Mutating an antibody Fv against a Chitinophaga helix-turn-helix protein

The target was a helix-turn-helix domain-containing protein from Chitinophaga, possibly just one domain of it. The site was a highly charged helical face and its neighbouring loops.

Target sequence: MPKKLEIVLLFAENLRRIRKEKGYSLRKLESRCVKIDNADLSRYEHADKNLYIGTLEEIAKALEVLAAELLLPPGYEIRKKE

Starting Fv: VH: QVQLKESGPGLVAPSQSLSITCTVSGFSLTSYPVNWVRQPPGKGLEWLGMIYGNGRTSYNSALKSRLSISKDNSKSQVFLKMNSLHTDDTARYYCARAYYMTMDYWGQGTTLTVSS VL: DIQMTQSPASLSASVGETVTITCRASGNDDDIDAWYQQKQGKSPQLLVYYEYNLADGVPSRFSGSGSGTQYSLKINSLQPEDFGSYYCQHYWGHRWTFGGGTKLEIK

Modelled complex:
Amino acid sequence: MPKKLEIVLLFAENLRRIRKEKGYSLRKLESRCVKIDNADLSRYEHADKNLYIGTLEEIAKALEVLAAELLLPPGYEIRKKE
Amino acid sequence: QVQLKESGPGLVAPSQSLSITCTVSGFSLTSYPVNWVRQPPGKGLEWLGMIYGNGRTSYNSALKSRLSISKDNSKSQVFLKMNSLHTDDTARYYCARAYYMTMDYWGQGTTLTVSS
Amino acid sequence: DIQMTQSPASLSASVGETVTITCRASGNDDDIDAWYQQKQGKSPQLLVYYEYNLADGVPSRFSGSGSGTQYSLKINSLQPEDFGSYYCQHYWGHRWTFGGGTKLEIK
Repeated sequence: MPKKLEIVLLFAENLRRIRKEKGYSLRKLESRCVKIDNADLSRYEHADKNLYIGTLEEIAKALEVLAAELLLPPGYEIRKKE
Repeated sequence: QVQLKESGPGLVAPSQSLSITCTVSGFSLTSYPVNWVRQPPGKGLEWLGMIYGNGRTSYNSALKSRLSISKDNSKSQVFLKMNSLHTDDTARYYCARAYYMTMDYWGQGTTLTVSS
Repeated sequence: DIQMTQSPASLSASVGETVTITCRASGNDDDIDAWYQQKQGKSPQLLVYYEYNLADGVPSRFSGSGSGTQYSLKINSLQPEDFGSYYCQHYWGHRWTFGGGTKLEIK
């Protein structure tokens, strides 16, 4: 097995999926980020780079999703409590 | 072991409606989306639509007015319905599991012939 | 909607040759989400995902590459089991799009 953390792989999958579902190119997503450039985003989507939790927060804000949505395995969803 | 299997009427007259069932095993329909794809004889693949785990659907824009995808989670079945058939709808129809942005498991397909 | 232009539409080659199939997206998205192999009379199977990652069990003679809007599938040292059709695929805005396909035939 590669030494990539399973959560980094989930992040990569969810980042790519959510970005494309929202219609964002990597350059458009970059334009909504403060510190993260297009090359970094590409590396995150290929699971070629680990990330700090602050980076997770910045990307989640740029995508207008909860940070937790970027970490979900298949078959899970987030529901707001009633 | 993930498996998908399509079943349908085989032969249908023009202007009638198609109903095809995809029966799945080895995964829950609440966990993974399922796609429908067709392939006319000797031609390429055409995506028809997808149903998500939560029941939301997305359709090929050219066919949206004629398509309806639904499912029964408890029976592990996904349903494709298509109205107003014409002979161009003759094809092999597949269901396939979506895994993020890929289709990682495919059914064997079922052939629909639209002929008078 | 994104259009996927795949070329060539058909290709004849001999066992042992190297071939390249290309796929071009026409929209703002610059990636390919998957390549599928479909052997005669069979269902498609996932071959490559996210530009260059090989699906489980795919031989290393297959490779994906590319950048910008143009991506390639390369098959080194063709084997008899490699003949069939190949499709690129893109995902965007909750919709899926296939390239037109490439039929790879034995010369």

All structures and binding effects here were computed, and none was measured. Numbering runs sequentially along each chain. Antibody residues carry VH or VL, and unprefixed residues are the target's.

The site centred on the helix bearing Glu13, Arg16, Arg17, Lys20 and Glu21, flanked by His46 and the Pro74 loop. Each variant was built on the baseline, the best design so far, and compared with it.

The first variant combined VH Ser31→Asn, VH Asn54→Arg and VH Tyr100→Asn. The serine had made a backbone hydrogen bond with Gly75, the asparagine had grazed Glu77, and the tyrosine had rested against Glu13 and Pro74. Computed binding went down sharply, and no reliable complex emerged. Replacing a broad ring with a small polar group plausibly emptied the space beside Pro74.

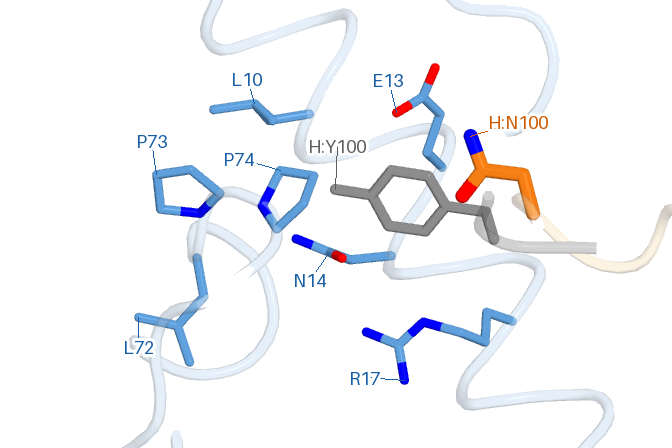
VH Tyr100→Asn near Glu13, Asn14, Arg17 and Pro74, with the old side chain gray, the new one orange and target residues blue. Only one of the repeated predictions is pictured each time, with dashes for its possible hydrogen bonds; the description keeps to bonds found in a majority of the models.

Next came VH Ser31→Gly, at the backbone link to Gly75, and VL Tyr52→Asp, at a ring lying against His46. The pair came out far behind in the prediction, with no dependable docking. Glycine may have loosened CDR-H1, and aspartate could not offer His46 an aromatic face.

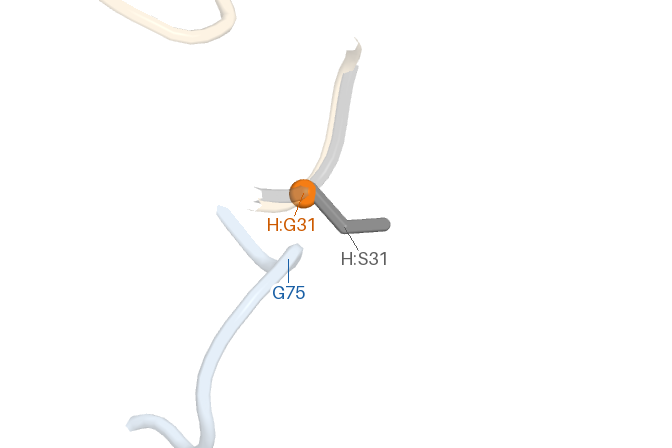
VH Ser31→Gly near Gly75, overlaid on the baseline pose.

VH Ser31→Thr was then tried with VL Asp31→Glu and VL Tyr50→Ile. Besides the serine's link to Gly75, this involved the aspartate's salt bridges to Arg16, Arg19 and Lys20, and the tyrosine, which hydrogen-bonded to Glu13 and leaned on Arg16. Predicted binding fell steeply and the placement became uncertain. Isoleucine has no hydroxyl for Glu13, and the longer acid may have fitted poorly, especially with like-charged Glu45 nearby.

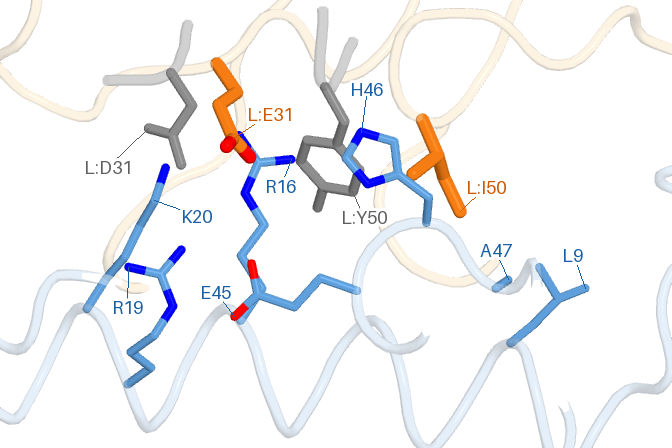
VL Asp31→Glu and VL Tyr50→Ile near Arg16, Arg19, Lys20, Glu45 and His46.

Another variant carried VH Tyr32→Phe, VL Tyr52→Glu and VL His94→Asn, whose original side chains had touched Pro74, His46 and Glu21 respectively. It finished well behind in the prediction and gave no trustworthy structure. Again an acid had replaced the ring beside His46, a possible cause but not an isolated one.

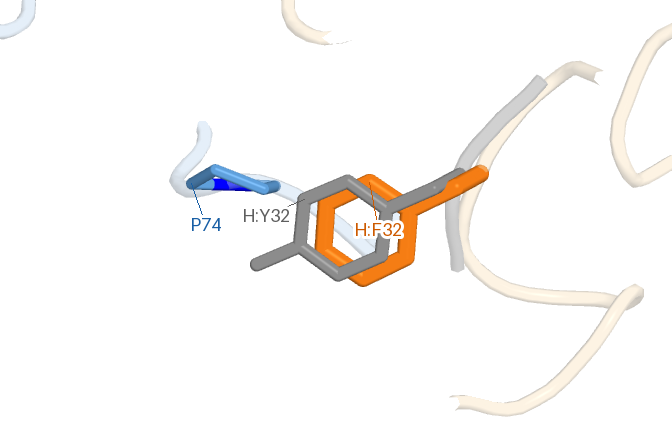
VH Tyr32→Phe beside Pro74.

VL His94→Asn, at the Glu21 contact, was also combined with VH Tyr100→Phe and VH Thr102→Ile. The tyrosine had lain on Glu13 and Pro74, while the threonine had no consistent partner. Computed binding went up, and all three mutations entered the baseline. VH Phe100 kept the old contacts and added Asn14 and Arg17, perhaps because the ring settled better without its hydroxyl. VL Asn94 hydrogen-bonded to Glu21, VL Ile32 gained a backbone hydrogen bond to Arg16, and VH Ile102 stayed off the target. Since VL Asn94 had also appeared in the previous variant, it did not guarantee a gain.

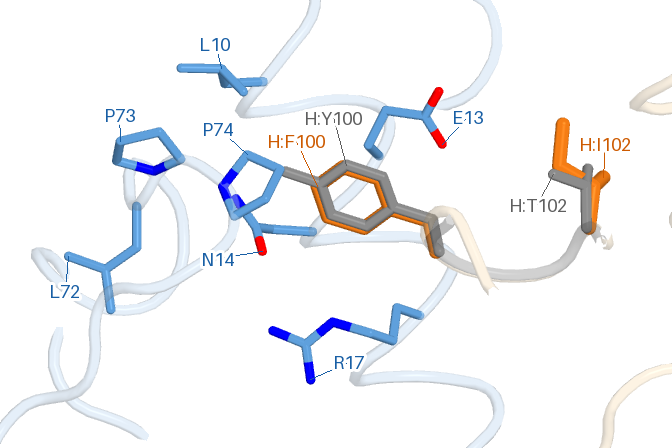
VH Tyr100→Phe and VH Thr102→Ile, with Leu10, Glu13, Asn14, Arg17 and Pro74.

VH Tyr32→Arg and VH Tyr99→Ser then altered two rings that sat against Pro74. The result was a large drop in computed binding. The arginine still reached the proline, but the serine had no lasting contact. Proline stacks well against aromatic faces, so removing both probably weakened this edge.

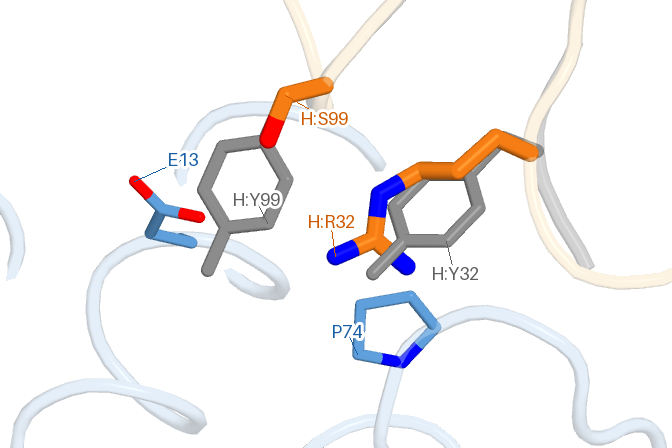
VH Tyr32→Arg and VH Tyr99→Ser near Glu13 and Pro74.

VH Phe100→Leu was paired with VL Tyr50→Asp. The phenylalanine had spanned Glu13, Asn14, Arg17 and Pro74, and the tyrosine had engaged Glu13, Arg16 and His46. The prediction put this variant far behind, without a settled binding mode. Both rings were gone, and the new carboxylate would likely have been repelled by Glu13.

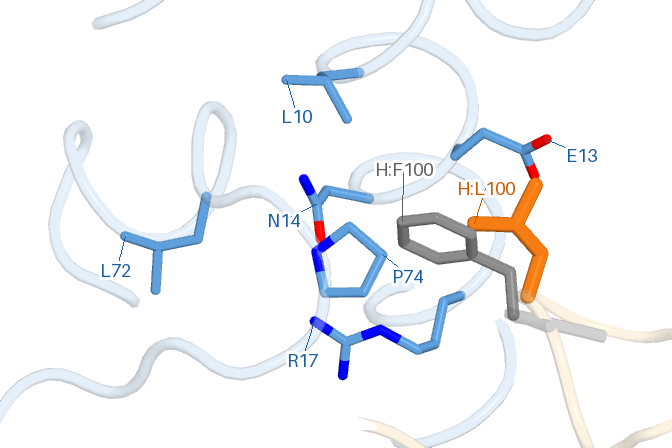
VH Phe100→Leu among Leu10, Glu13, Arg17 and Pro74, overlaid on the baseline pose.

The same VH Phe100→Leu, at the ring between Glu13 and Pro74, was tested with VL Asp30→Glu, where the aspartate only brushed Arg27. Computed binding went down heavily, and the complex was not placed with confidence. With so mild a partner mutation, leucine was the likelier culprit, suggesting that this spot needed a flat ring as well as hydrophobicity.

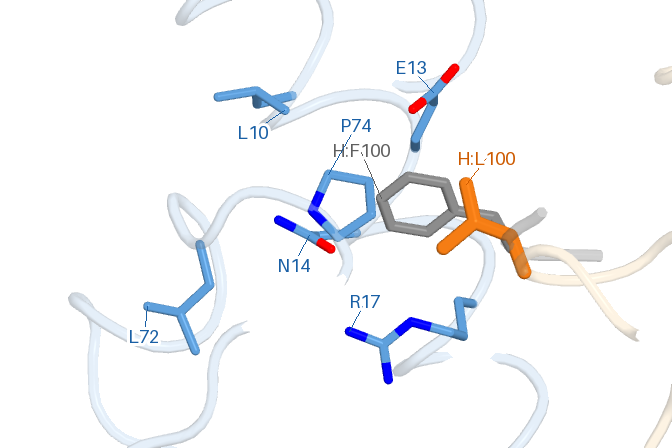
VH Phe100→Leu near Leu10, Glu13, Asn14, Arg17 and Pro74.

VH Met101→Glu and VL Tyr52→His followed. The methionine had lain along Arg16 and Arg17, and the tyrosine against His46. This combination came out a long way behind in the prediction. Yet the glutamate formed a salt bridge with Arg16, and the histidine still touched His46. Elsewhere, VH Tyr99 left Pro74 and VL Tyr50 lost its hydrogen bond to His46. Arg16 already had acidic partners, so another may not have repaid the cost of burying a charge.

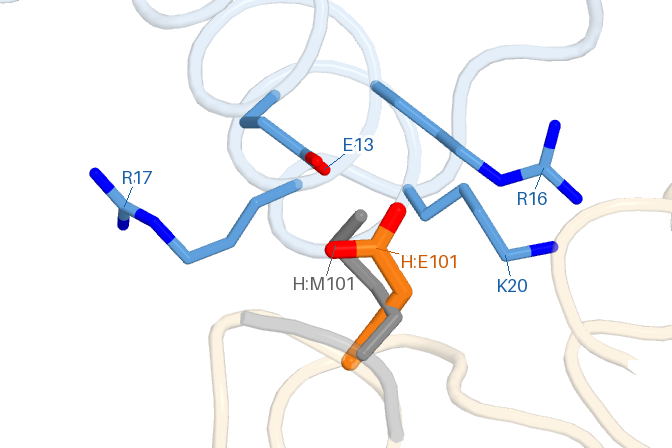
VH Met101→Glu near Glu13, Arg16, Arg17 and Lys20.

The next variant put VH Met101→Trp at the Arg16 and Arg17 contact, VL Asp30→Gln at the edge by Arg27, and VL Tyr52→Gln beside His46. Predicted binding went down. Tryptophan retained both arginine contacts, but neither glutamine held on to the target. VH Tyr99 shifted from Pro74 to Glu13, and VL Asp31 lost its salt bridge to Lys20. The bulky indole may have displaced its neighbours, though losing the ring at His46 could also explain the result.

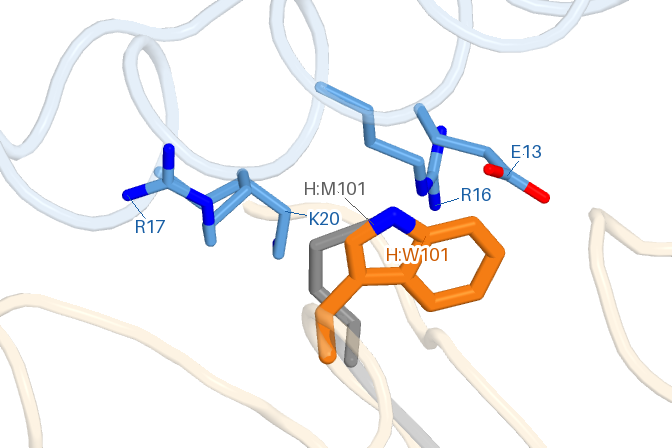
VH Met101→Trp near Glu13, Arg16, Arg17 and Lys20.

VL Asp30→Ile came with VL Tyr50→Asp, changing a marginal Arg27 contact and the ring that met Glu13, Arg16 and His46. The variant fell far behind in the prediction, with no convincing pose. Both variants containing VL Asp50 had now fared this way, consistent with an acid being unwelcome beside Glu13.

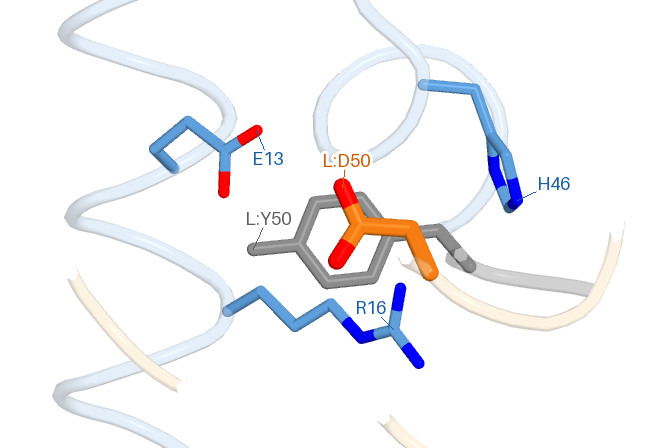
VL Tyr50→Asp near Glu13, Arg16 and His46.

That tyrosine changed again in VL Tyr50→Arg, alongside VH Tyr32→Ser, which had rested on Pro74, and VL Asn53→Arg, which had skimmed His46. Computed binding declined. VL Arg50 formed a salt bridge with Glu13 but sat near Arg16, and VL Arg53 paired with Asp48 but approached Lys4. The serine lost Pro74. On such a mixed surface, each new attraction was probably offset by repulsion, whereas neutral tyrosine could serve both Glu13 and Arg16.

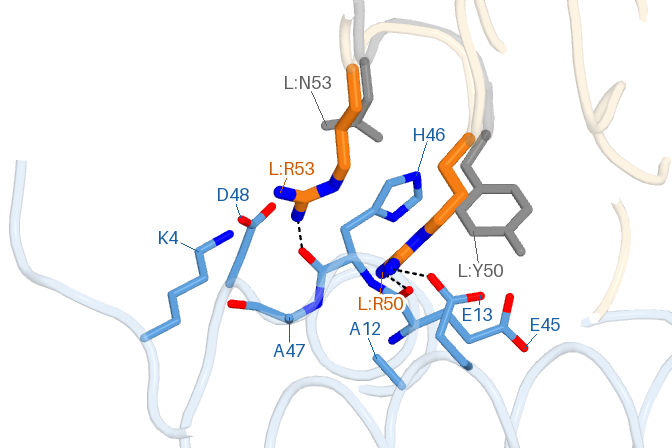
VL Tyr50→Arg and VL Asn53→Arg near Lys4, Glu13, Glu45, His46 and Asp48.

VH Arg56→Lys, at a position without steady target contact, was combined with VH Met101→Thr, on the side chain lying along Arg16 and Arg17. The pair came out ahead in the prediction and became the baseline. The lysine stayed clear of the target, and the threonine kept only Arg17. VH Tyr99 gained a hydrogen bond to Glu13 and VL Asp29 a salt bridge to Arg27, although VL Tyr91 no longer pressed on Lys20. A compact, uncharged residue may have let the surrounding loops settle better.

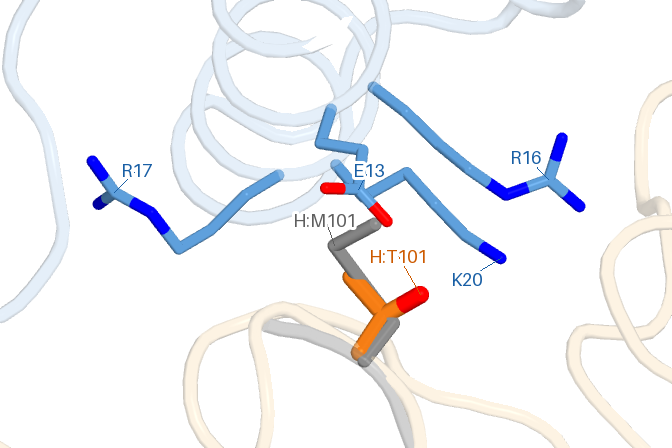
VH Met101→Thr near Glu13, Arg16, Arg17 and Lys20.

Then came VH Ser31→Met, VL Glu51→Ser and VL Trp92→Tyr. The serine had bonded to the Gly75 backbone, the glutamate to Arg16 and His46, and the tryptophan had covered Lys20, Gly23 and Tyr24. Computed binding went down by a wide margin. Methionine preserved the backbone bond, but the new serine lost both partners and the tyrosine kept only Gly23, adding a hydrogen bond to its backbone. VL Asp31 also released Arg19. The lost charge pairs and smaller aromatic surface were plausible causes.

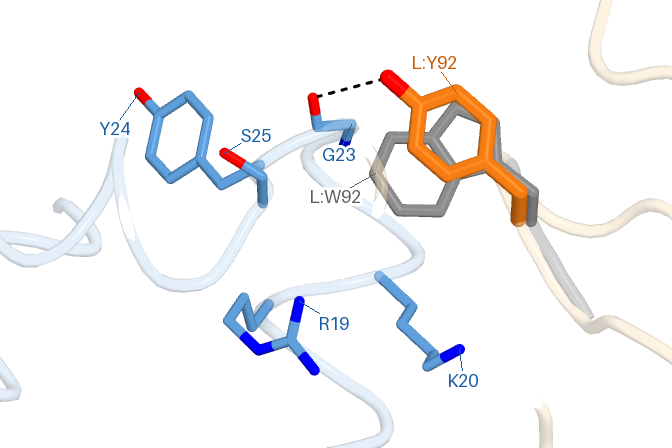
VL Trp92→Tyr near Lys20, Gly23 and Tyr24.

VH Thr101→Arg, VL Asn28→Gln and VL Glu51→Val replaced, in order, an Arg17 contact, a residue with no stable partner, and the acid holding Arg16 and His46. The prediction left this variant far behind and its orientation unresolved. Adding a positive charge beside Arg16 and Arg17 while removing a negative one probably made the electrostatics unfavorable.

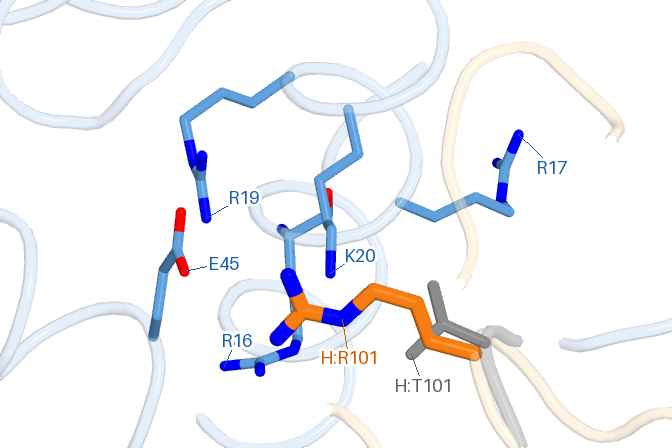
VH Thr101→Arg near Arg16, Arg17 and Lys20, overlaid on the baseline pose.

VL Ile32→Gln and VL Glu51→Tyr changed two partners of Arg16, the former bonded through backbone and the latter by a salt bridge, with a further bond to His46. Computed binding went down. The backbone bond survived, and tyrosine lay against His46, but the salt bridge disappeared. VH Tyr99 also lost Glu13, and VH Asn54 its bond to Glu77. Packing apparently could not replace the charge pair.

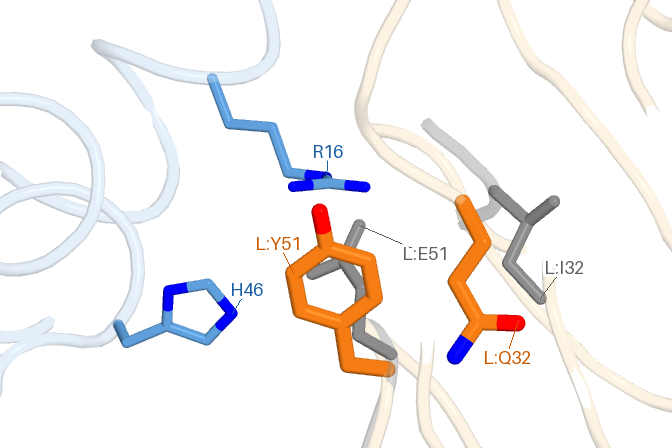
VL Glu51→Tyr and VL Ile32→Gln near Arg16 and His46.

Another set comprised VL Asp29→Leu, VL Glu51→Gln and VL Tyr91→Lys. The aspartate had touched Ser25 and paired with Arg27, the glutamate had held Arg16 and His46, and the tyrosine had hydrogen-bonded to Lys20 and Glu21. This one came out far behind in the prediction, lacking a credible docked structure. Removing two acids and adding a lysine likely suited the basic patch poorly.

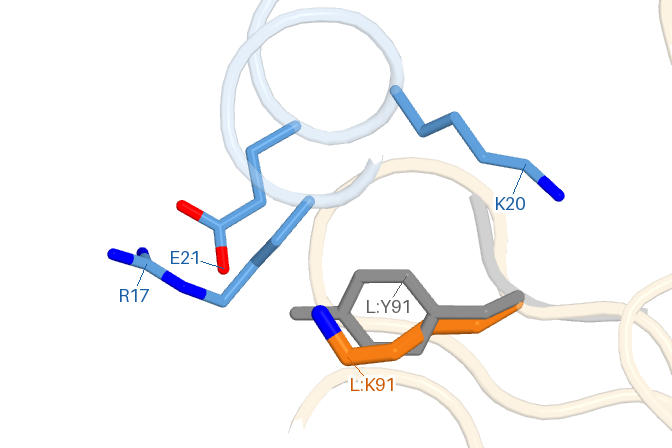
VL Tyr91→Lys near Arg17, Lys20 and Glu21, overlaid on the baseline pose.

VH Thr30→Tyr, VH Thr101→Ile and VL Asp29→Thr altered a glancing Gly75 contact, the Arg17 contact and the salt bridge to Arg27. Computed binding went up, and all three were kept. Isoleucine lay against Arg16, Arg17 and Lys20, probably matching their hydrocarbon stems while remaining compact. VH Tyr30 and VL Thr29 hardly met the target, but VL Asp30 now hydrogen-bonded to the backbone of Leu26 and Arg27. The gain came despite VL Asp31 losing its salt bridge to Arg16, VH Tyr99 its hydrogen bond to Glu13, and VH Phe100 its contact with Arg17.

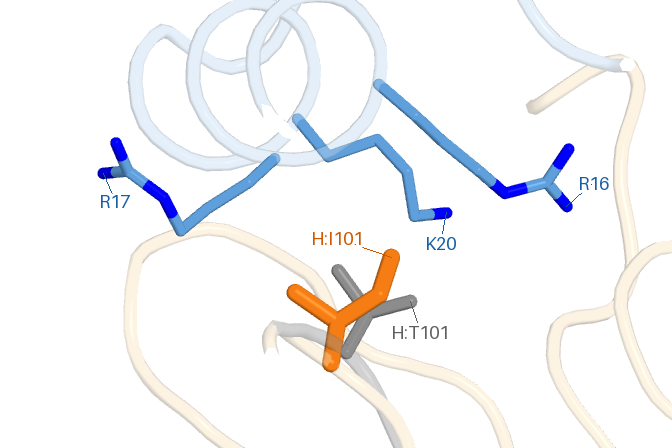
VH Thr101→Ile beside Arg16, Arg17 and Lys20.

That variant was the best overall, far ahead of the start in the prediction and with a confidently modelled interface. It carried VH Tyr30, Lys56, Phe100, Ile101 and Ile102, plus VL Thr29 and Asn94.

Final Fv: VH: QVQLKESGPGLVAPSQSLSITCTVSGFSLYSYPVNWVRQPPGKGLEWLGMIYGNGKTSYNSALKSRLSISKDNSKSQVFLKMNSLHTDDTARYYCARAYFIIMDYWGQGTTLTVSS VL: DIQMTQSPASLSASVGETVTITCRASGNTDDIDAWYQQKQGKSPQLLVYYEYNLADGVPSRFSGSGSGTQYSLKINSLQPEDFGSYYCQHYWGNRWTFGGGTKLEIK

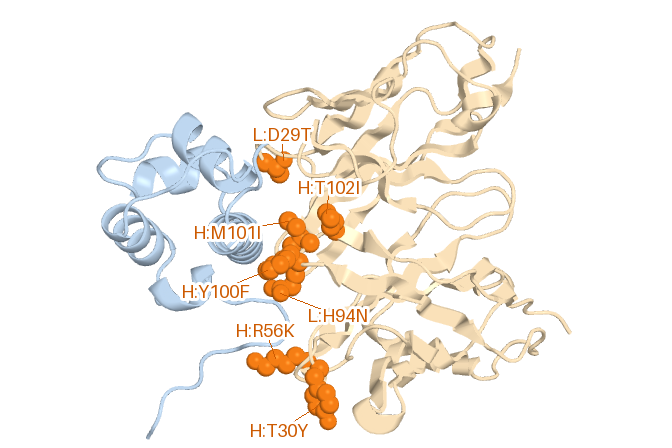
The whole final complex, with the target pale blue, the binder pale orange and side chains that differ from the start as orange spheres.

Because mutations always came in groups, the preferences at single positions remain inferences. The predictions favored an aromatic ring at VH 100, with phenylalanine lying across Leu10, Glu13, Asn14 and Pro74, and a compact, uncharged, beta-branched residue at VH 101 against the basic side chains. They favored acids at VL 31, 33 and 51 to meet Arg16, Arg19 and Lys20, while the acid at VL 29 was dispensable. Around that core, the best models kept tyrosines at VH 32 for Pro74, VH 99 and VL 50 for Glu13, VL 52 for His46 and VL 91 for Glu21. VL Trp92 covered the Gly23 turn, and VL Asn94 hydrogen-bonded to Glu21.

The predictions argued against trading those rings for small or charged residues, placing charge or great bulk at VH 101, and neutralizing VL Glu51. On this surface of closely mixed charges, they favored preserving the central acids and improving neutral packing over adding new salt bridges.